Interface swaps in an antibody Fv designed against EspG

The target was the ESX secretion-associated protein EspG from Nocardia cyriacigeorgica.

Target sequence: MEADPVAIDLNVDAALLLKDLVGIDSYPPVLALLPNIYNLEDRDRVRAVVAEQLAEAGILVDDRVHPAVAQWLRCLDRPDVELVVRIVETGAGGETPGMLRMSLVRTGESHVLALRNDDYVVIQPVFHEGRQLNTVAGGGGGGGGGGAGGGGGARGGAKHGSCG

Starting Fv, numbered sequentially along each chain: VH: EVQLVESGGGVVQPGGSLRLSCAASGFDFVIAKMSWIRQAPGKGLEWVSGIFPLDAKIYYRDSVKGRFTISRDNSRKTLYLQMNSLRAEDTAVYYCARVVRRGKSIYLMKYWGQGTTVTVSS VL: DIVMTQTPLSLPVTPGEPASISCRSNQDLLNSDGDTYLEWYLQKPGQSPRLLIYKVSNRLSGVPDRFSGSGAGTDFTLRISRVEAEDVGVYYCMQSFEFPWTFGQGTKVDIK

Folding the sequences together gives this model.
Amino acid sequence: MEADPVAIDLNVDAALLLKDLVGIDSYPPVLALLPNIYNLEDRDRVRAVVAEQLAEAGILVDDRVHPAVAQWLRCLDRPDVELVVRIVETGAGGETPGMLRMSLVRTGESHVLALRNDDYVVIQPVFHEGRQLNTVAGGGGGGGGGGAGGGGGARGGAKHGSCG
Amino acid sequence: EVQLVESGGGVVQPGGSLRLSCAASGFDFVIAKMSWIRQAPGKGLEWVSGIFPLDAKIYYRDSVKGRFTISRDNSRKTLYLQMNSLRAEDTAVYYCARVVRRGKSIYLMKYWGQGTTVTVSS
Amino acid sequence: DIVMTQTPLSLPVTPGEPASISCRSNQDLLNSDGDTYLEWYLQKPGQSPRLLIYKVSNRLSGVPDRFSGSGAGTDFTLRISRVEAEDVGVYYCMQSFEFPWTFGQGTKVDIK
Repeated sequence: MEADPVAIDLNVDAALLLKDLVGIDSYPPVLALLPNIYNLEDRDRVRAVVAEQLAEAGILVDDRVHPAVAQWLRCLDRPDVELVVRIVETGAGGETPGMLRMSLVRTGESHVLALRNDDYVVIQPVFHEGRQLNTVAGGGGGGGGGGAGGGGGARGGAKHGSCG
Repeated sequence: EVQLVESGGGVVQPGGSLRLSCAASGFDFVIAKMSWIRQAPGKGLEWVSGIFPLDAKIYYRDSVKGRFTISRDNSRKTLYLQMNSLRAEDTAVYYCARVVRRGKSIYLMKYWGQGTTVTVSS
Repeated sequence: DIVMTQTPLSLPVTPGEPASISCRSNQDLLNSDGDTYLEWYLQKPGQSPRLLIYKVSNRLSGVPDRFSGSGAGTDFTLRISRVEAEDVGVYYCMQSFEFPWTFGQGTKVDIK
């Protein structure tokens, strides 16, 4: 592995595959990340597609979840403390207003942020003490919460065993 | 741990058929890429066939095209090689291997079974 | 099909001394992504093959650092800096540049 990821951008199907590959019981309930494909052939086909997308992004290495990412998911599975935030968009013309769903968890010294808007999911560590931080001024991902995965040299993460 | 166990080898006459199986455990079989490799007695390794789950892409070496069929059963976590119209030169130990993806386009035969022996003789 | 040619086919060695194995392909294995798709495998007596090195020079985890790979284009070398008794077996180069994947003939490394 050449560089640790600093965040991952997922669709819901990719998040569900990662859950099963890491073997966690659940994501934070606020994210409402629930299975929605029950036909096995369809599910297998979608999983093959998202697995290749995750491998392209460096989230899977040798078809296993990158250790840093696996650790973040384990923190989300069994947090010591969780902050839950829901932000509802208003004034939308459609029948269903948009909702940003967020969970910030602490497990030991590790903090992990997970957020979801519609089909878009972001998971990343958050740092506030201790370790040297890599600040990615001008090297960040794309707009709209996209494209943060694999930013080189950005936000080096301290790993903590209590998540796993 | 990753485990691959081949079976279905045996002795068969030229023109006969065999189906090899590779039972897999310890990894997500649905997303896995798999290959068959063979080794004739006293000879080197020869890649035979591969199956990649994206778009169900299947590859064969030329000498087995039309005679061998690679397939998989996700519910049983089993890879198969159906071998028809067998010839003496198909005599070999047959290995299954799990192919892993590393990075963007590197595919590695990282895990191998113990092999099953196929003997084609009259 | 890409033809992979190994030399020598038999390599008797004295423990503690270096060994080198040459592998040549009949076409360039450099892909447009900047990587060269050449691998090395070891098959110890009575065992299944084991991947040692990929992309010419990258050792897999658990492979001793006495193994090193080098080369470019069509010419590649596997070197064992100090041969140990456990290194006995048949070494294969393999190209994973295009299907069908193809191996060299193998180099049998044995204690003389």

All structures and binding effects described here were predicted by computation, and none was measured.

1. Heavy-chain Y107Q was predicted to be very harmful, so the starting design remained the incumbent. Tyr107, in CDR-H3, had only grazed target Glu52, yet with glutamine there the Fv could not be placed reliably on EspG. So slight a contact did not explain the loss, and the aromatic ring may instead have supported the loop's shape.

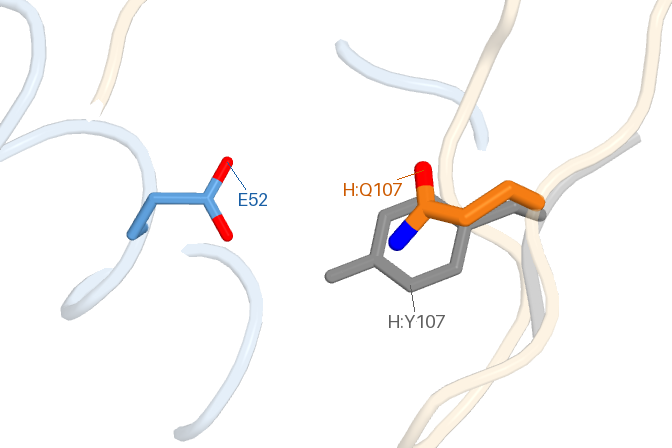
Heavy-chain Y107Q beside target Glu52, with the old side chain in gray, the new one in orange and the target in blue. These views use one predicted model apiece and draw its polar contacts as dashes; only those that persist from model to model count as bonds in the text.

2. The heavy-chain R102I/G103R mutant was expected to be a much weaker binder and was dropped. In the incumbent's CDR-H3, Arg102 formed a salt bridge with target Asp62, and Gly103 brushed target Ala55. The mutant had no convincing binding mode. Isoleucine cannot pair with a carboxylate, and replacing glycine may have strained the loop, but the two effects could not be separated.

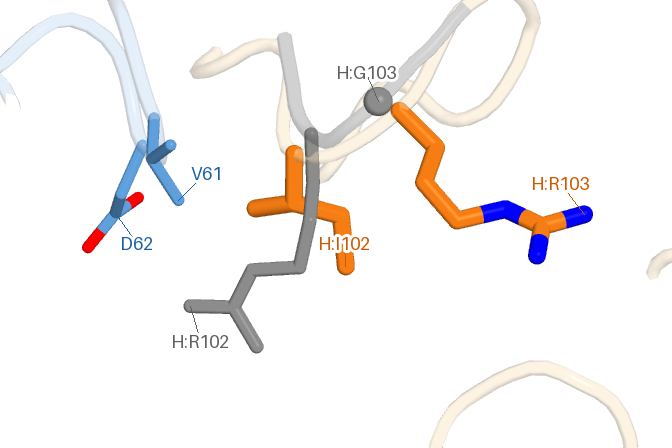
Heavy-chain R102I/G103R with target Val61 and Asp62.

3. Heavy-chain L54R/R101G was expected to reduce affinity, and the incumbent stayed. Leu54 in CDR-H2 had rested against target Val49 and Glu52. Arg101 in CDR-H3 had formed salt bridges with target Glu52 and Glu56, lain against Ala55, and made hydrogen bonds involving backbone atoms with Glu52, Asp62 and Asp63. The mutant's placement was uncertain. Losing so connected an arginine was a plausible cause, although L54R may have contributed.

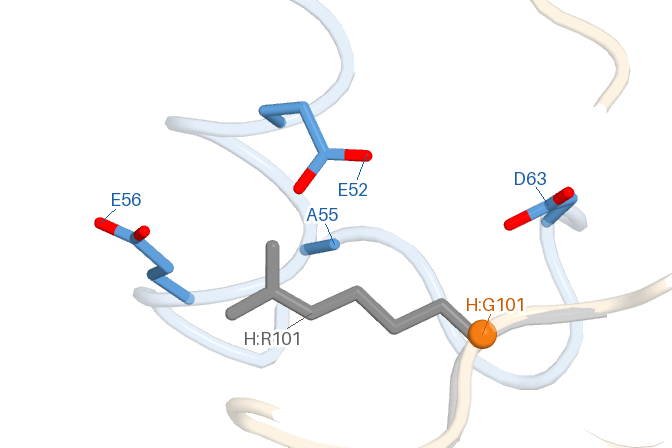
Heavy-chain R101G with target Glu52, Ala55, Glu56 and Asp63.

4. The heavy-chain swap K33P was predicted to be harmless, but offered no gain and was not kept. Lys33 in CDR-H1 had paired with target Glu52 and Asp63, whereas proline made no lasting contact. Heavy-chain Arg101 now packed against those same acids and gained a salt bridge with Asp63, which may have made up for the missing lysine.

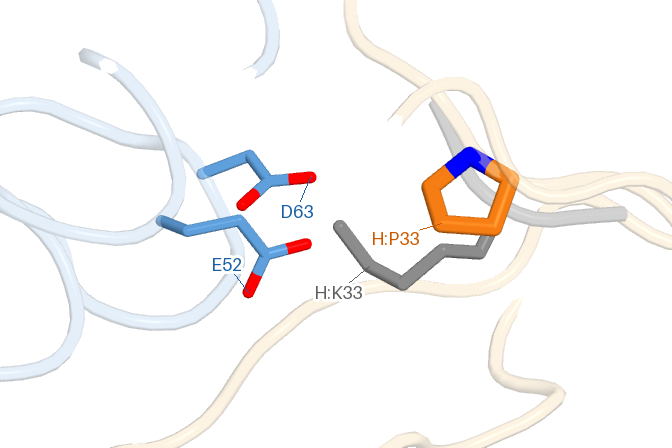
Heavy-chain K33P with target Glu52 and Asp63.

5. Heavy-chain F52W was expected to enhance affinity, and this mutant became the incumbent. Neither phenylalanine nor tryptophan at this CDR-H2 position touched EspG consistently. Elsewhere, heavy-chain Arg98 replaced Lys33 in a salt bridge with target Asp63, and heavy-chain Leu54 lost its packing against target Glu52. The larger ring may have adjusted the neighbouring loops, though the contacts gave no clear reason for the gain.

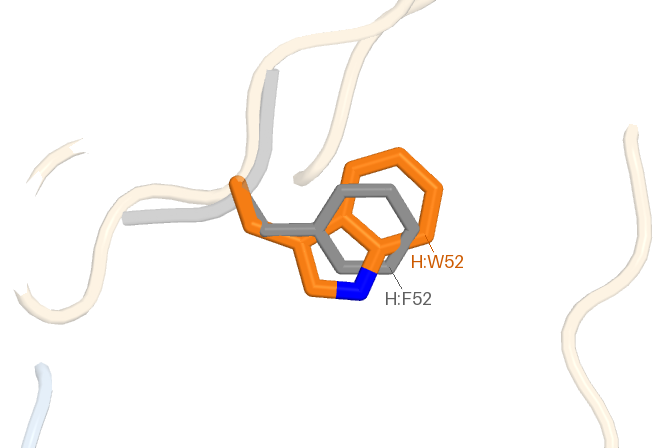
Heavy-chain F52W, with no target residue near enough to be drawn.

6. On that new background, heavy-chain R101Q was predicted to be harmful and was set aside. Glutamine preserved the packing against target Ala55 and the backbone hydrogen bonds to Asp62 and Asp63. The salt bridges with target Glu52 and Glu56 disappeared, however, and heavy-chain Lys33 also lost its pairing with Glu52. This suggested that the acidic helix favored arginine's charge and reach, beyond what the CDR-H3 backbone supplied.

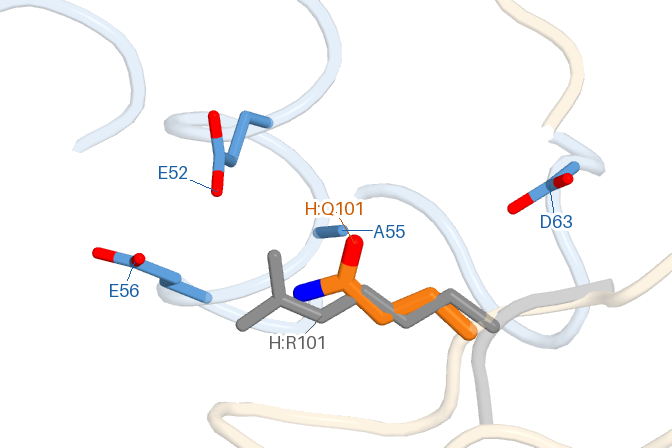
Heavy-chain R101Q with target Glu52, Ala55, Glu56 and Asp63.

7. Heavy-chain L54S was predicted to be helpful and joined F52W in the incumbent. Leucine had touched target Val49, while the smaller serine sat against both Ala48 and Val49. Heavy-chain Ile31 gained packing with target Leu17, heavy-chain Arg101 with Glu56, and heavy-chain Lys33 recovered its salt bridge with Asp63. The bridge from heavy-chain Asp28 to target Arg47 was lost. Less bulk in CDR-H2 may have let the loops settle more snugly on the helix.

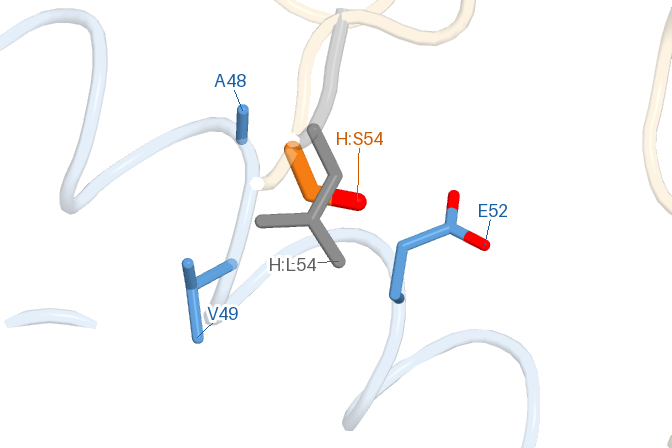
Heavy-chain L54S with target Ala48, Val49 and Glu52.

8. With heavy-chain Y107L/K110H, the Fv was expected to be a weaker binder, so neither CDR-H3 swap was kept. Tyr107 had skimmed target Glu52 and Lys110 had formed a salt bridge with Asp62, but neither replacement held a contact. Heavy-chain Ile31, Lys33 and Ser54 also let go of target Leu17, Asp63 and Val49, respectively, while heavy-chain Val100 gained packing with Asp63. Histidine, mostly uncharged at neutral pH, probably served aspartate poorly, though losing the tyrosine could also have mattered.

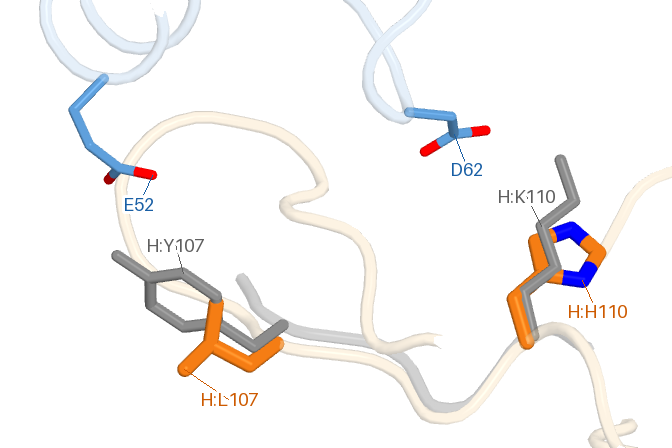
Heavy-chain Y107L/K110H with target Glu52 and Asp62.

9. Heavy-chain I31F/R101N was expected to reduce affinity sharply and was discarded. In CDR-H1, Phe31 still touched target Leu21 and Ala51 but traded Leu17 for Ala48. Asn101 retained only the packing with target Ala55 and the backbone hydrogen bond to Asp62, giving up the salt bridges. Heavy-chain Asp28 and Asn74 lost their respective contacts with target Leu21 and Asp44, while heavy-chain Tyr107 gained a hydrogen bond to Glu52. The lost charge echoed R101Q, but the bulkier Phe31 may have shared the blame.

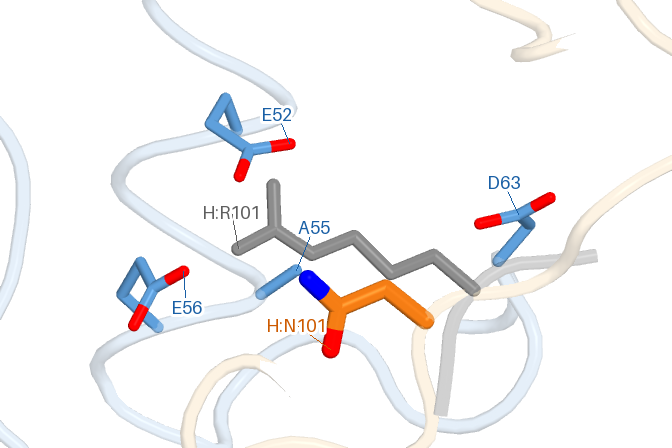
Heavy-chain R101N with target Glu52, Ala55, Glu56 and Asp63.

10. Light-chain F97L was expected to leave affinity about unchanged, and the incumbent stood. Neither residue at this CDR-L3 position made a persistent contact with EspG. Heavy-chain Asp28 regained its salt bridge with target Arg47, while heavy-chain Ser54 lost contact with Val49 and heavy-chain Arg98 with Asp63. The neutral result fitted a position outside the interface.

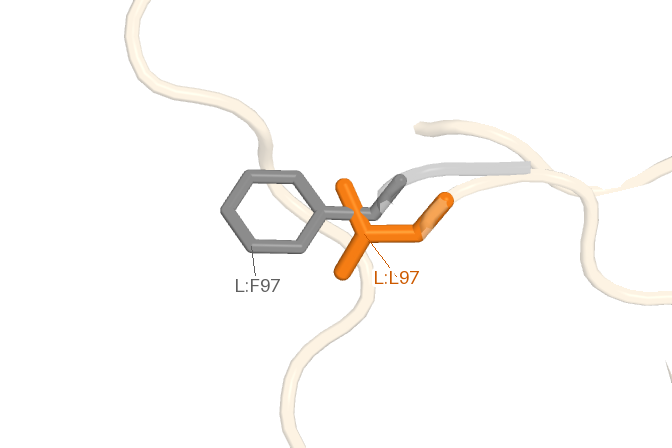
Light-chain F97L, with no target residue close enough to show.

11. The heavy-chain R98E/S105N mutant was expected to be a stronger binder, and both CDR-H3 swaps entered the incumbent. Arg98 had paired with target Asp63. Glu98 instead formed a salt bridge with neighbouring Arg64, despite lying near the like charge of Asp63, and heavy-chain Phe27 also came to rest against Arg64. Position 105 had no stable contact before or after. Engaging a basic residue in this otherwise acidic target loop plausibly outweighed the repulsion, but neither swap was tested alone.

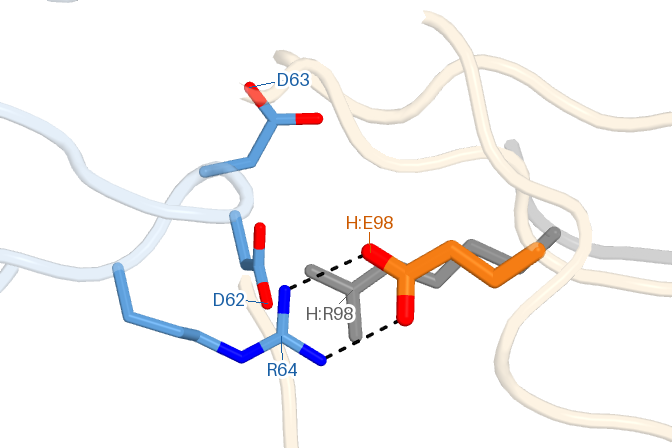
Heavy-chain R98E with target Asp62, Asp63 and Arg64.

12. Heavy-chain P53E was predicted to be harmful and was not carried forward. Like proline, glutamate at this CDR-H2 position packed against target Ala48, but it also brought a negative charge close to target Glu52. The Fv shifted on EspG, and heavy-chain Arg101 lost its hydrogen bond to the Glu52 backbone. Repulsion, the loss of proline's rigidity, or both could have been responsible.

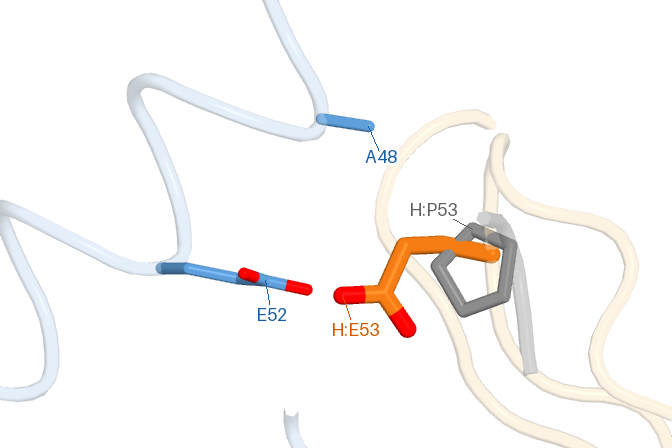
Heavy-chain P53E with target Ala48 and Glu52, showing the old binder laid onto the new pose.

13. Heavy-chain R102K was expected to reduce affinity, so arginine stayed. Lysine maintained the salt bridge from CDR-H3 to target Asp62 and even added packing against it, leaving the loss unexplained by the contacts. Arginine's broad guanidinium group may have offered better geometry, which would also fit the result for R102I/G103R.

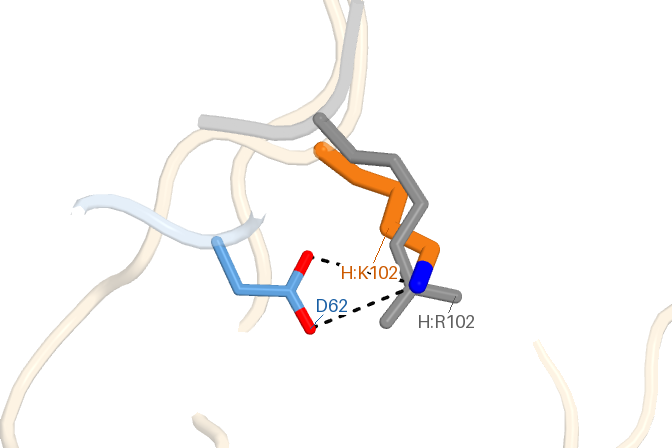
Heavy-chain R102K with target Asp62.

14. Heavy-chain P53V/D55R, both in CDR-H2, was predicted to be harmful, and the incumbent held. Val53 touched target Ala48 just as proline had, and neither aspartate nor arginine at heavy-chain position 55 engaged EspG steadily. The contacts showed no cause. Taken with P53E, the result hinted that proline helped shape the loop, although an effect of D55R could not be excluded.

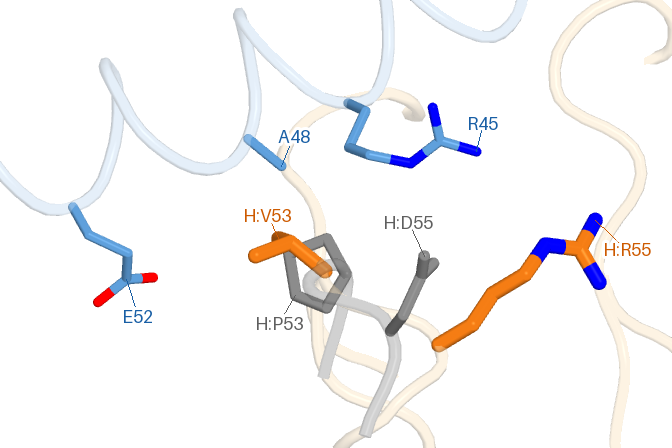
Heavy-chain P53V/D55R with target Arg45, Ala48 and Glu52.

The best design overall was mutant 11, carrying heavy-chain F52W/L54S/R98E/S105N and the original light chain. It was expected to be a much stronger binder than the starting Fv, and its interface was modelled with confidence.

Final sequence: VH: EVQLVESGGGVVQPGGSLRLSCAASGFDFVIAKMSWIRQAPGKGLEWVSGIWPSDAKIYYRDSVKGRFTISRDNSRKTLYLQMNSLRAEDTAVYYCAEVVRRGKNIYLMKYWGQGTTVTVSS VL: DIVMTQTPLSLPVTPGEPASISCRSNQDLLNSDGDTYLEWYLQKPGQSPRLLIYKVSNRLSGVPDRFSGSGAGTDFTLRISRVEAEDVGVYYCMQSFEFPWTFGQGTKVDIK

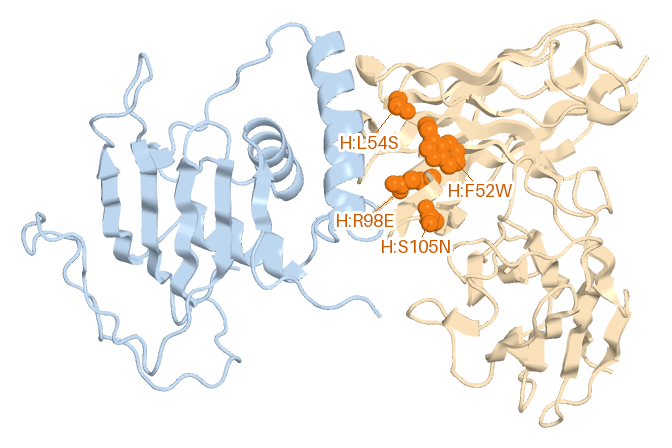
The whole final complex, with EspG in pale blue, the Fv in pale orange and the side chains that differ from the start as orange spheres.

The predictions favored a heavy-chain interface with basic CDR-H3 residues facing the target's acids. Arg101 was central, pairing with target Glu56, packing against Ala55 and hydrogen bonding to Glu52, Asp62 and Asp63. Heavy-chain Arg102 and Lys110 paired with target Asp62, with arginine preferred over lysine at 102. Heavy-chain Glu98, adopted alongside Asn105, supplied an acid for target Arg64.

Around those charges, the favored design set hydrophobic heavy-chain Ile31 against target Leu17, Leu21 and Ala51, while framework Asn74 hydrogen bonded to target Asp44. In CDR-H2, the predictions preferred tryptophan at 52, proline at 53 and a small serine at 54. Heavy-chain Lys33 and light-chain Phe97 each tolerated the one swap tried. The predictions argued against neutral residues at heavy-chain 101, an acid at 53 beside target Glu52, and replacing heavy-chain Tyr107 merely because it made so little contact.